# Design review: a nanobody against a sugar fermentation stimulation protein homolog

The starting design was a 112-residue nanobody seated on the largely hydrophobic strands of a sugar/maltose fermentation stimulation protein homolog from Gammaproteobacteria. All complexes here were modelled and all binding outcomes predicted from them, with nothing measured.

Target sequence: MKYGQENSRVDILLQDSDRADCYIEVKSVTLLDEGNTGQGYFPDAKTTRGQKHLRELTEMVQSGHRAVLFFAVLHSGIEKVSAAHHIDAKYSQLLEQARQAGVEVICYKAAFSDNEMALTSALDFIQK

Starting design: EVQLVESGGGLVQAGGSLRLSCVASGISYGFIFAAWYRQPPGNERDWVATILADLLFYADSVKGRFTVSRDNAKNTLYLQMNSLEPEDTATYYCWDYFANIWGQGTLVTVSS

Modelled complex:
């Protein structure tokens, strides 16, 4: 089952009578920096699809709708999240532009047990 | 294992109110990312409202009339529907993103 009814461009499209009220994109965060800082990063590799999603979210905000980028953090050692400029500089640039345009960025730590996922705590997104 | 069960539907006159409930079993985290959808007779399923962490989202057609909320102690998602119109007649479904499941639906009929 796909999430939402119209997720062909992003994970979730919230739509009423051909008008989108909100676009929601969900990304998993697994990359922990080695420096004992609790610093997590997204992406862990260059991602042209992720870059496209950021442009789409920005366009939605510019059209007067809401857009949300939700980071599901899947590594217990991660305590804050930033864009991985050192891995995908274009993604990092597009994310900053999206945030400045009004795209909302939310991070939550998640844990898995026996076919369940639990979101345990909110984490900060840190612009670098 | 994970189940969602909607209730609270029924027949109501235009201008009336109903509160729908969606009770989850097998979910330990409550409703963090969840939504209400509705399917009018003979039509496709339409989005109604979403709760995502502390954020609330509503379709334009229900904004100001419907309120989504949750009570994590009861593992329940709610949809308060006020100022109901005949166009709100539909089967209402709850959906949880992380479990990726739907409830069986509850029928709401609004008569003029």
């Amino acid at each position: 089952m796909k999430y939402g009814q119209e997720n062909s461009r992003v994970d979730i499209l919230l739509q009423d009578s051909d008008r989108a009220d909100c676009y929601i994109e969900v990304k998993s965060v697994t990359l922990l920096d080695e420096g004992n800082t609790g610093q997590g990063y997204f992406p862990d590799a260059k991602t042209t699809r992720g870059q496209k999603h950021l442009r789409e979210l920005t366009e939605m905000v510019q059209s007067g709708h809401r857009a949300v980028l939700f980071f599901a953090v899947l590594h217990s050692g991660i305590e804050k999240v930033s864009a991985a400029h050192h891995i995908d500089a274009k993604y990092s640039q597009l994310l900053e532009q999206a945030r400045q345009a009004g795209v909302e960025v939310i991070c939550y730590k998640a844990a898995f047990s026996d076919n369940e996922m639990a979101l345990t705590s909110a984490l900060d997104f840190i612009q670098k | 294992e994970v189940q969602l069960v909607e209730s609270g539907g029924g027949l109501v006159q235009a201008g009336g109110s109903l509160r729908l409930s969606c009770v989850a079993s097998g979910i330990s985290y409550g409703f963090i990312f969840a939504a209400w959808y509705r399917q009018p007779p003979g039509n496709e399923r339409d989005w109604v409202a979403t709760i995502l962490a502390d954020l609330l989202f509503y379709a334009d057609s229900v904004k100001g009339r419907f309120t989504v909320s949750r009570d994590n102690a009861k593992n329940t998602l709610y949809l308060q529907m006020n100022s109901l119109e005949p166009e709100d007649t539909a089967t209402y479904y709850c959906w949880d993103y992380f479990a990726n499941i739907w409830g069986q639906g509850t029928l709401v009929t609004v008569s003029s």

Numbering is sequential along each chain, and residues belong to the binder unless marked as the target's. CDR1 lay beside the target strand running from E116 to L119. CDR2 covered a patch that included target L14, I24, V68 and I106, while CDR3 reached target I12, V26, F70, M117 and L119.

## 1. F57E

In CDR2, F57 rested against target L14, C22, R66 and V68. The F57E variant was predicted to lose affinity relative to the start. It could not be placed reliably, but a carboxylate probably suited this mostly nonpolar patch poorly, despite the nearby arginine.

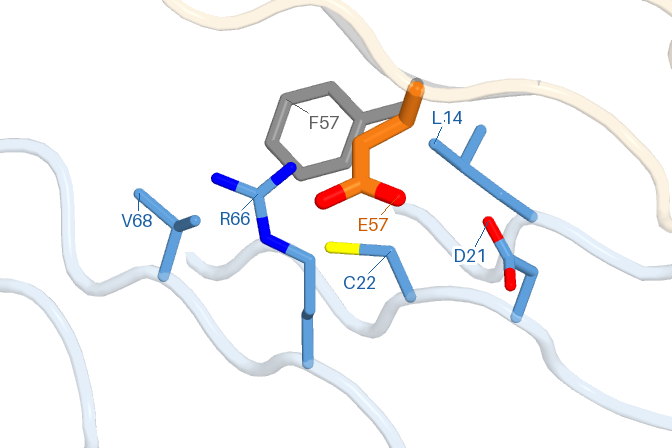
F57E laid onto the earlier pose, with the old side chain gray, the new one orange and target L14, C22, R66 and V68 blue. Throughout, dashed lines are the polar contacts of just the one model drawn; the description keeps to bonds found in a majority of the models.

## 2. Y97F

Y97 in CDR3 touched target I12 and V26. Under Y97F, the predicted interface became weaker, and no dependable binding position emerged. Since only the hydroxyl was removed, it may have had a polar role, although the starting contacts did not show one.

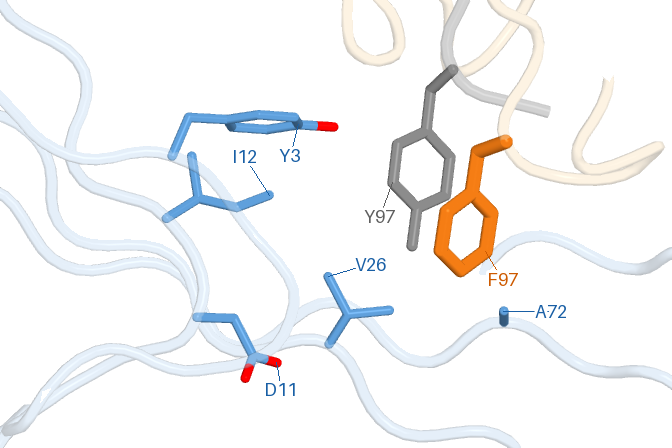
Y97F among target Y3, D11, I12, V26 and A72.

## 3. Y58R

Y58 in CDR2 had no consistent contact with the target. Given Y58R, the design was expected to fall short of the start. Its placement was uncertain, and the contacts did not explain the loss.

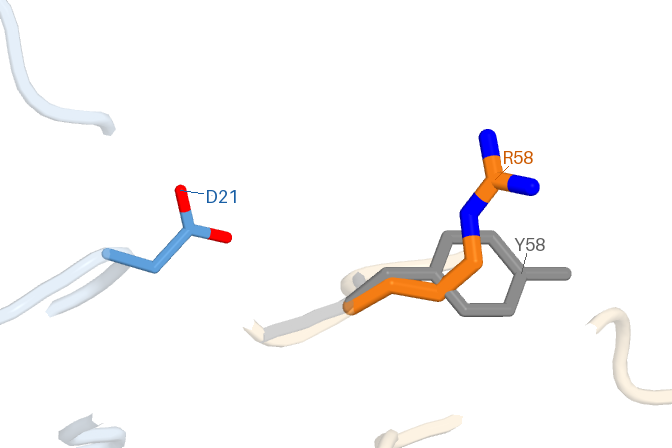
Y58R laid onto the earlier pose, near target D21.

## 4. Y29I + T50W + W95F

Y29 in CDR1 lay against target M117 and A118, T50 in CDR2 met target L14, and W95 in CDR3 grazed target G4 and I12. The computed result was a loss in affinity. With no reliable model of the complex, the loss could not be traced to any one change.

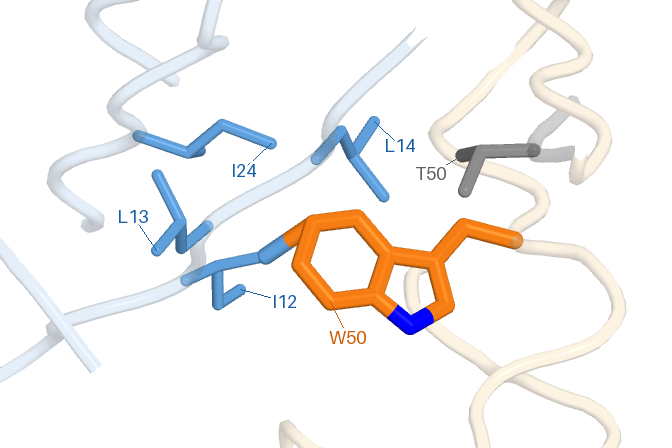
T50W beside target I12, L13, L14 and I24.

## 5. F57Y + N100D

F57 occupied the patch around target L14 and V68, while N100 in CDR3 had no regular partner. Predicted engagement of the target waned, and the binder's position was left unresolved. Either the added hydroxyl or the new negative charge could have been responsible.

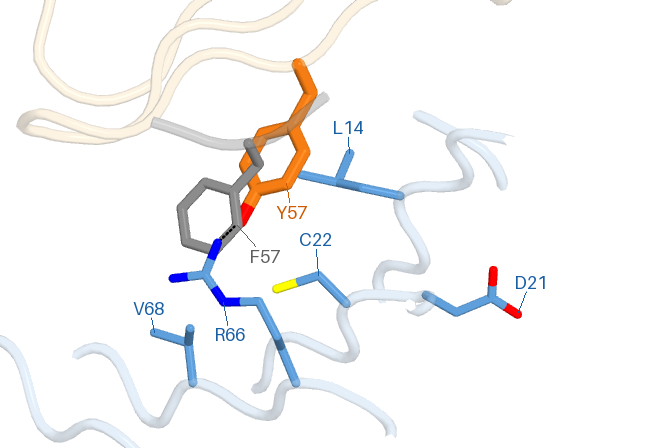
F57Y with target L14, C22, R66 and V68.

## 6. Y29S

This change replaced the CDR1 tyrosine that leaned on target M117 and A118. With Y29S introduced, predicted affinity rose, making this the best design so far. Serine only brushed target A118 and L119, so the benefit may have come from removing bulk beside the strand.

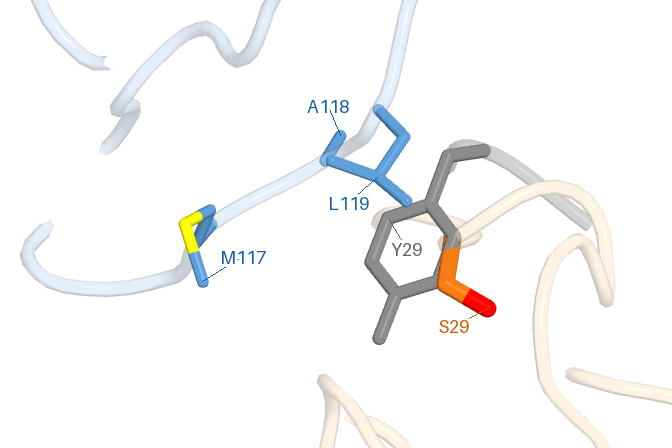
Y29S alongside target M117, A118 and L119.

## 7. A53G + D54E

In CDR2 of the Y29S design, A53 touched target I106 and Y108, while D54 made no lasting contact. The variant was predicted to keep about the same affinity, and neither change was carried forward. Both new residues skimmed target Y108. The alanine's contacts may have mattered little, or the changes may have offset each other.

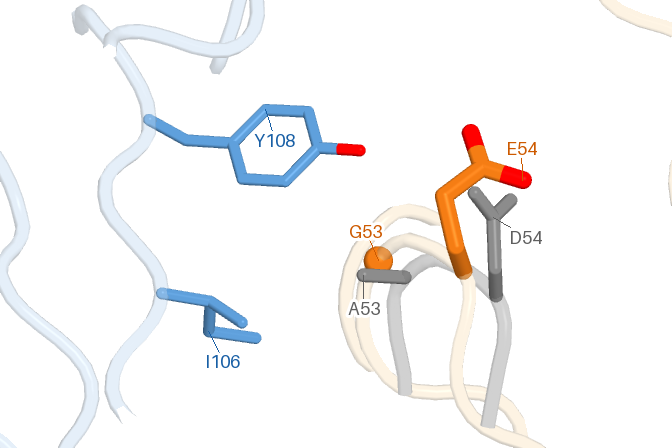
A53G + D54E near target I106 and Y108.

## 8. L55A + F57E

Within CDR2, L55 met target I106, and F57 met target C22 and R66. Under these changes, the predicted interface became far weaker, with no trustworthy placement. Shortening one hydrophobic side chain and charging another probably stripped away much of the loop's nonpolar contact.

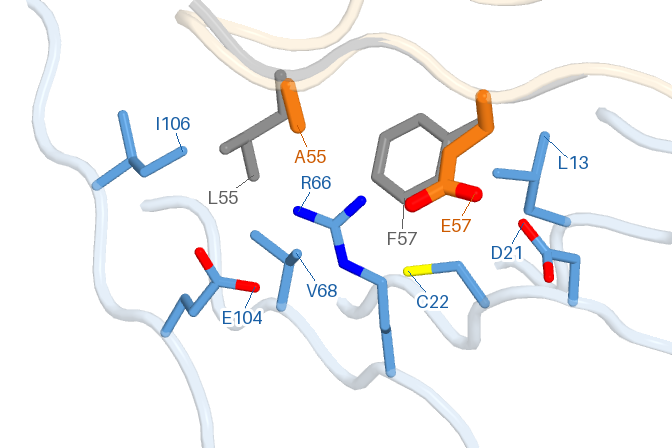
L55A + F57E laid onto the earlier pose, with target C22, R66, V68, E104 and I106.

## 9. S28T + I32A + F33L

In CDR1, S28 grazed target A118, I32 lay against target F70, Y108 and L119, and F33 touched target I24. The variant was expected to surpass the best design so far by a wide margin, and all three changes were kept alongside Y29S.

The binder shifted. G26 and T28 formed backbone-to-backbone hydrogen bonds with target M117, S29 did the same with target L119, and I27 settled against target M117. A32 still touched target L119, and L33 met target I12. Some contacts disappeared, including F57 with target R66 and F98 with target F70. Smaller side chains plausibly let CDR1 pair with the target strand, much as strands pair in a sheet, though no single change could be credited from this design.

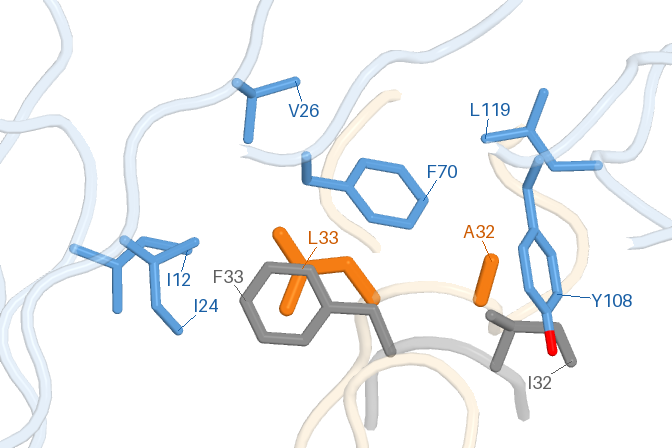
I32A + F33L amid target I12, I24, V26, F70, Y108 and L119.

## 10. T50Y + A59V

In CDR2, T50 touched target L14, and A59 lacked a stable contact. The prediction was a gain in affinity, and this became the best design so far.

Y50 spanned target I12 and L14, while V59 reached target D16. L33 moved from target I12 to target V26 and F70, and framework W47 hydrogen-bonded to the backbone of target Q15. L52 and L55 let go of target F70 and R66, respectively. The larger side chains probably filled spare room at the interface.

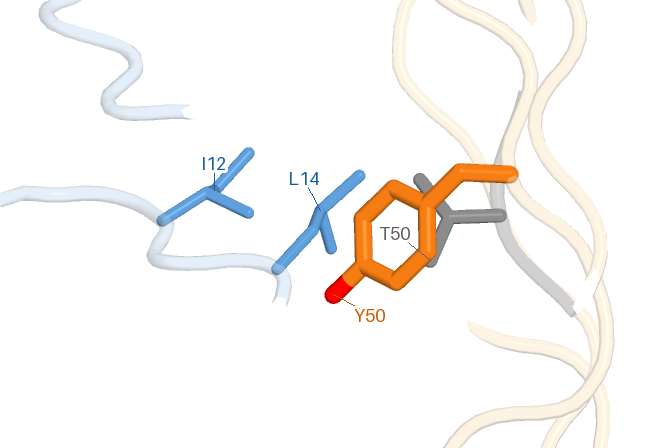
T50Y next to target I12 and L14.

## 11. L33F + V59A

Both changes restored starting residues, replacing L33 against target V26 and F70, and V59 against target D16. Modelled engagement waned sharply. F33 touched target I12, I24 and V26, while A59 held no contact. The W47 hydrogen bond went, as did a salt bridge between framework D60 and target R19. This suggested that valine had helped seat the binder against that target loop.

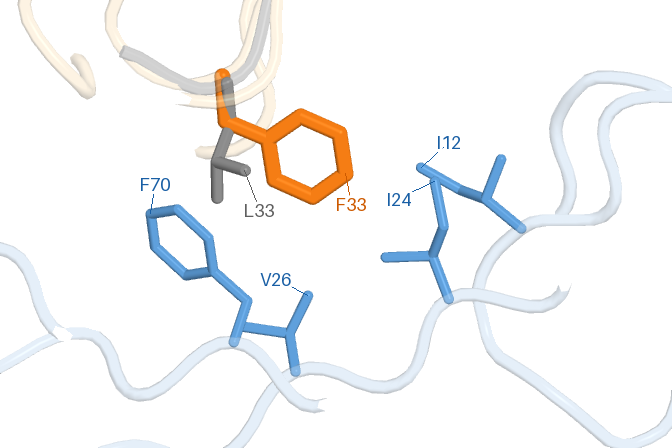
L33F with target I12, I24, V26 and F70.

## 12. G26A

The backbone of G26 in CDR1 was hydrogen-bonded to that of target M117. With G26A introduced, computed affinity fell. Alanine made no persistent contact, and T28 also lost its bonds to target M117. New nonpolar contacts from L33 and F98 did not compensate. Glycine probably allowed a backbone shape needed for strand pairing.

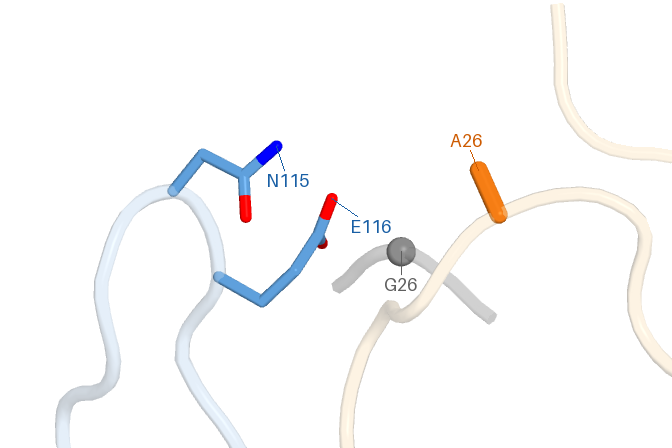
G26A near target N115 and E116.

## 13. F98L

F98 in CDR3 nestled against target A72, M117 and L119. The F98L variant was predicted to lose affinity. Leucine made only faint contact with target M117, and the G26 backbone bond disappeared. The aromatic ring's reach apparently filled this site and may have steadied the neighbouring CDR1 pairing.

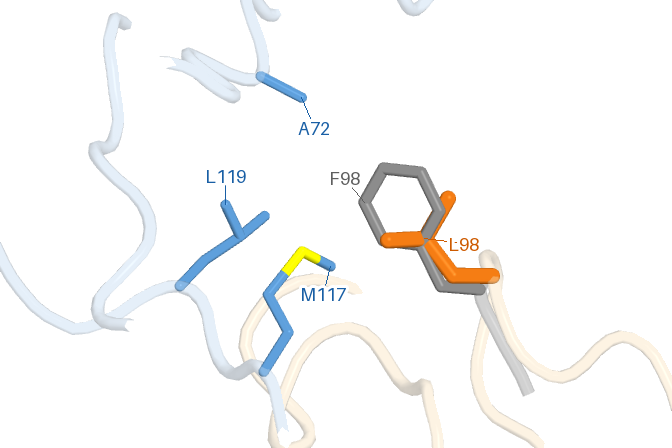
F98L facing target A72, M117 and L119.

## 14. S29V

S29 sat against target L119 and shared a backbone hydrogen bond with it. Under S29V, the modelled interface became weaker. Valine found no regular partner, G26 and T28 lost their backbone pairing with target M117, and I27 lost contact with it too. Although valine generally favors strands, its extra nonpolar bulk seemed to fit poorly here.

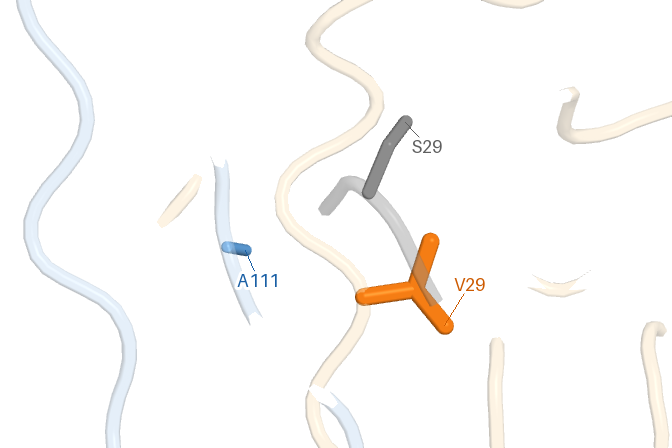
S29V near target A111, with the old binder laid onto the new pose.

## 15. L33F

L33, which touched target V26 and F70, was now changed alone. The design was expected to fall short of the best design so far. Phenylalanine kept both contacts and added target I12 and I24, but Y97 lost a hydrogen bond to target D11. The larger ring may have crowded its neighbours, so touching more residues brought no advantage. The loss was smaller than in design 11, suggesting that V59A had carried its own cost.

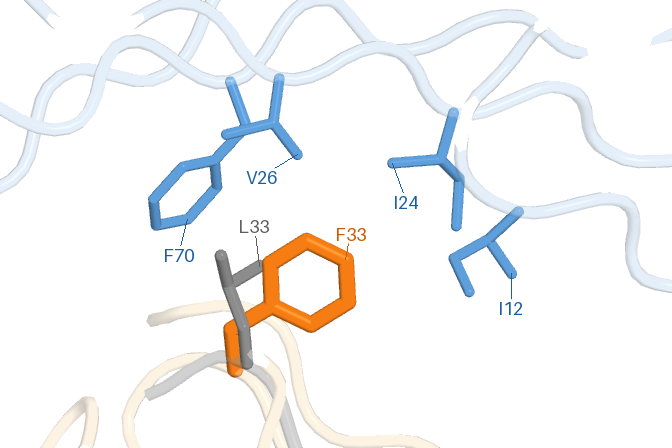
L33F among target I12, I24, V26 and F70.

## 16. S29L + L33F + F57Y

S29 paired with target L119, L33 met target V26 and F70, and F57 lay against target L14, C22 and R66. The computed outcome was a large loss in affinity.

The binder shifted, leaving L29 just within reach of target A118, and G26, I27 and T28 lost interactions with target M117. F33 traded target F70 for target I12, and Y57 no longer met target R66. A new salt bridge from framework K63 to target D16 did not make up the difference. Disrupted strand pairing probably contributed, though each change's share was unclear.

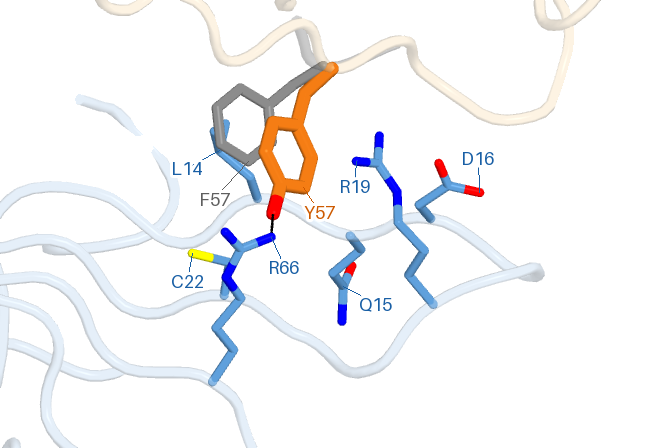
F57Y with target L14, D16, R19, C22 and R66, the old binder laid onto the new pose.

## 17. S29M + Y50M

S29 was bonded to the backbone of target L119, and Y50 covered target I12 and L14. Predicted engagement waned. M50 kept the tyrosine's partners and M29 touched target M117 and L119, but the backbone bonds from positions 26, 28 and 29 were gone. Side-chain contact appeared to be a poor substitute for strand pairing, although a cost from Y50M could not be excluded.

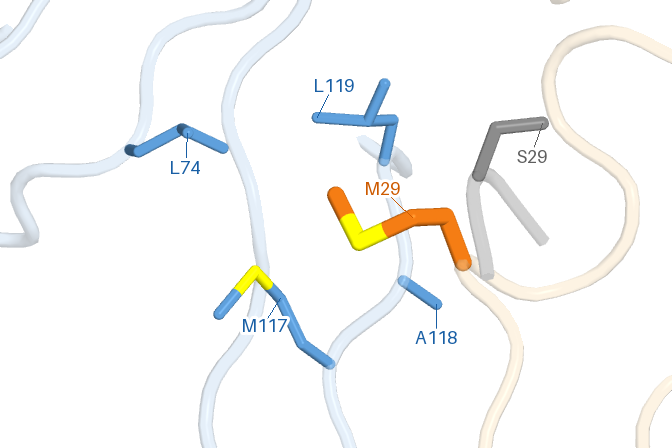
S29M beside target L74, M117, A118 and L119.

## The final design and what the target favors

Design 10 was the best overall. It carried S28T + Y29S + I32A + F33L + T50Y + A59V and was predicted to bind far better than the start, with a confidently modelled interface.

Final design: EVQLVESGGGLVQAGGSLRLSCVASGITSGFALAAWYRQPPGNERDWVAYILADLLFYVDSVKGRFTVSRDNAKNTLYLQMNSLEPEDTATYYCWDYFANIWGQGTLVTVSS

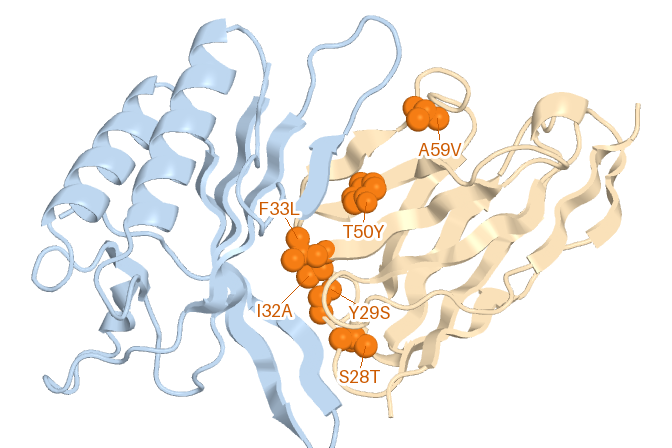
The final complex, with the target pale blue, the binder pale orange and side chains that differ from the start as orange spheres.

The predictions favored backbone pairing between CDR1 and target M117 and L119, made through G26, T28 and S29. Glycine at 26 and a small, polar serine at 29 were each supported by single changes, as was leucine over phenylalanine at 33. T28 and the compact A32 were supported only as part of a group.

Across the target's hydrophobic face, the predictions favored aromatic side chains: F57 against target L14, C22 and R66, F98 against target A72, M117 and L119, and Y97, which also hydrogen-bonded to target D11. Y50 over target I12 and L14 and V59 beside target D16 were favored as a pair, with indirect support for valine itself.

The predictions argued against a negative charge at 57, arginine at 58, removing the hydroxyl at 97 and shrinking the ring at 98 to leucine. They also disfavored extra bulk at 26, 29 or 33, where added nonpolar contacts repeatedly came at the expense of hydrogen bonds.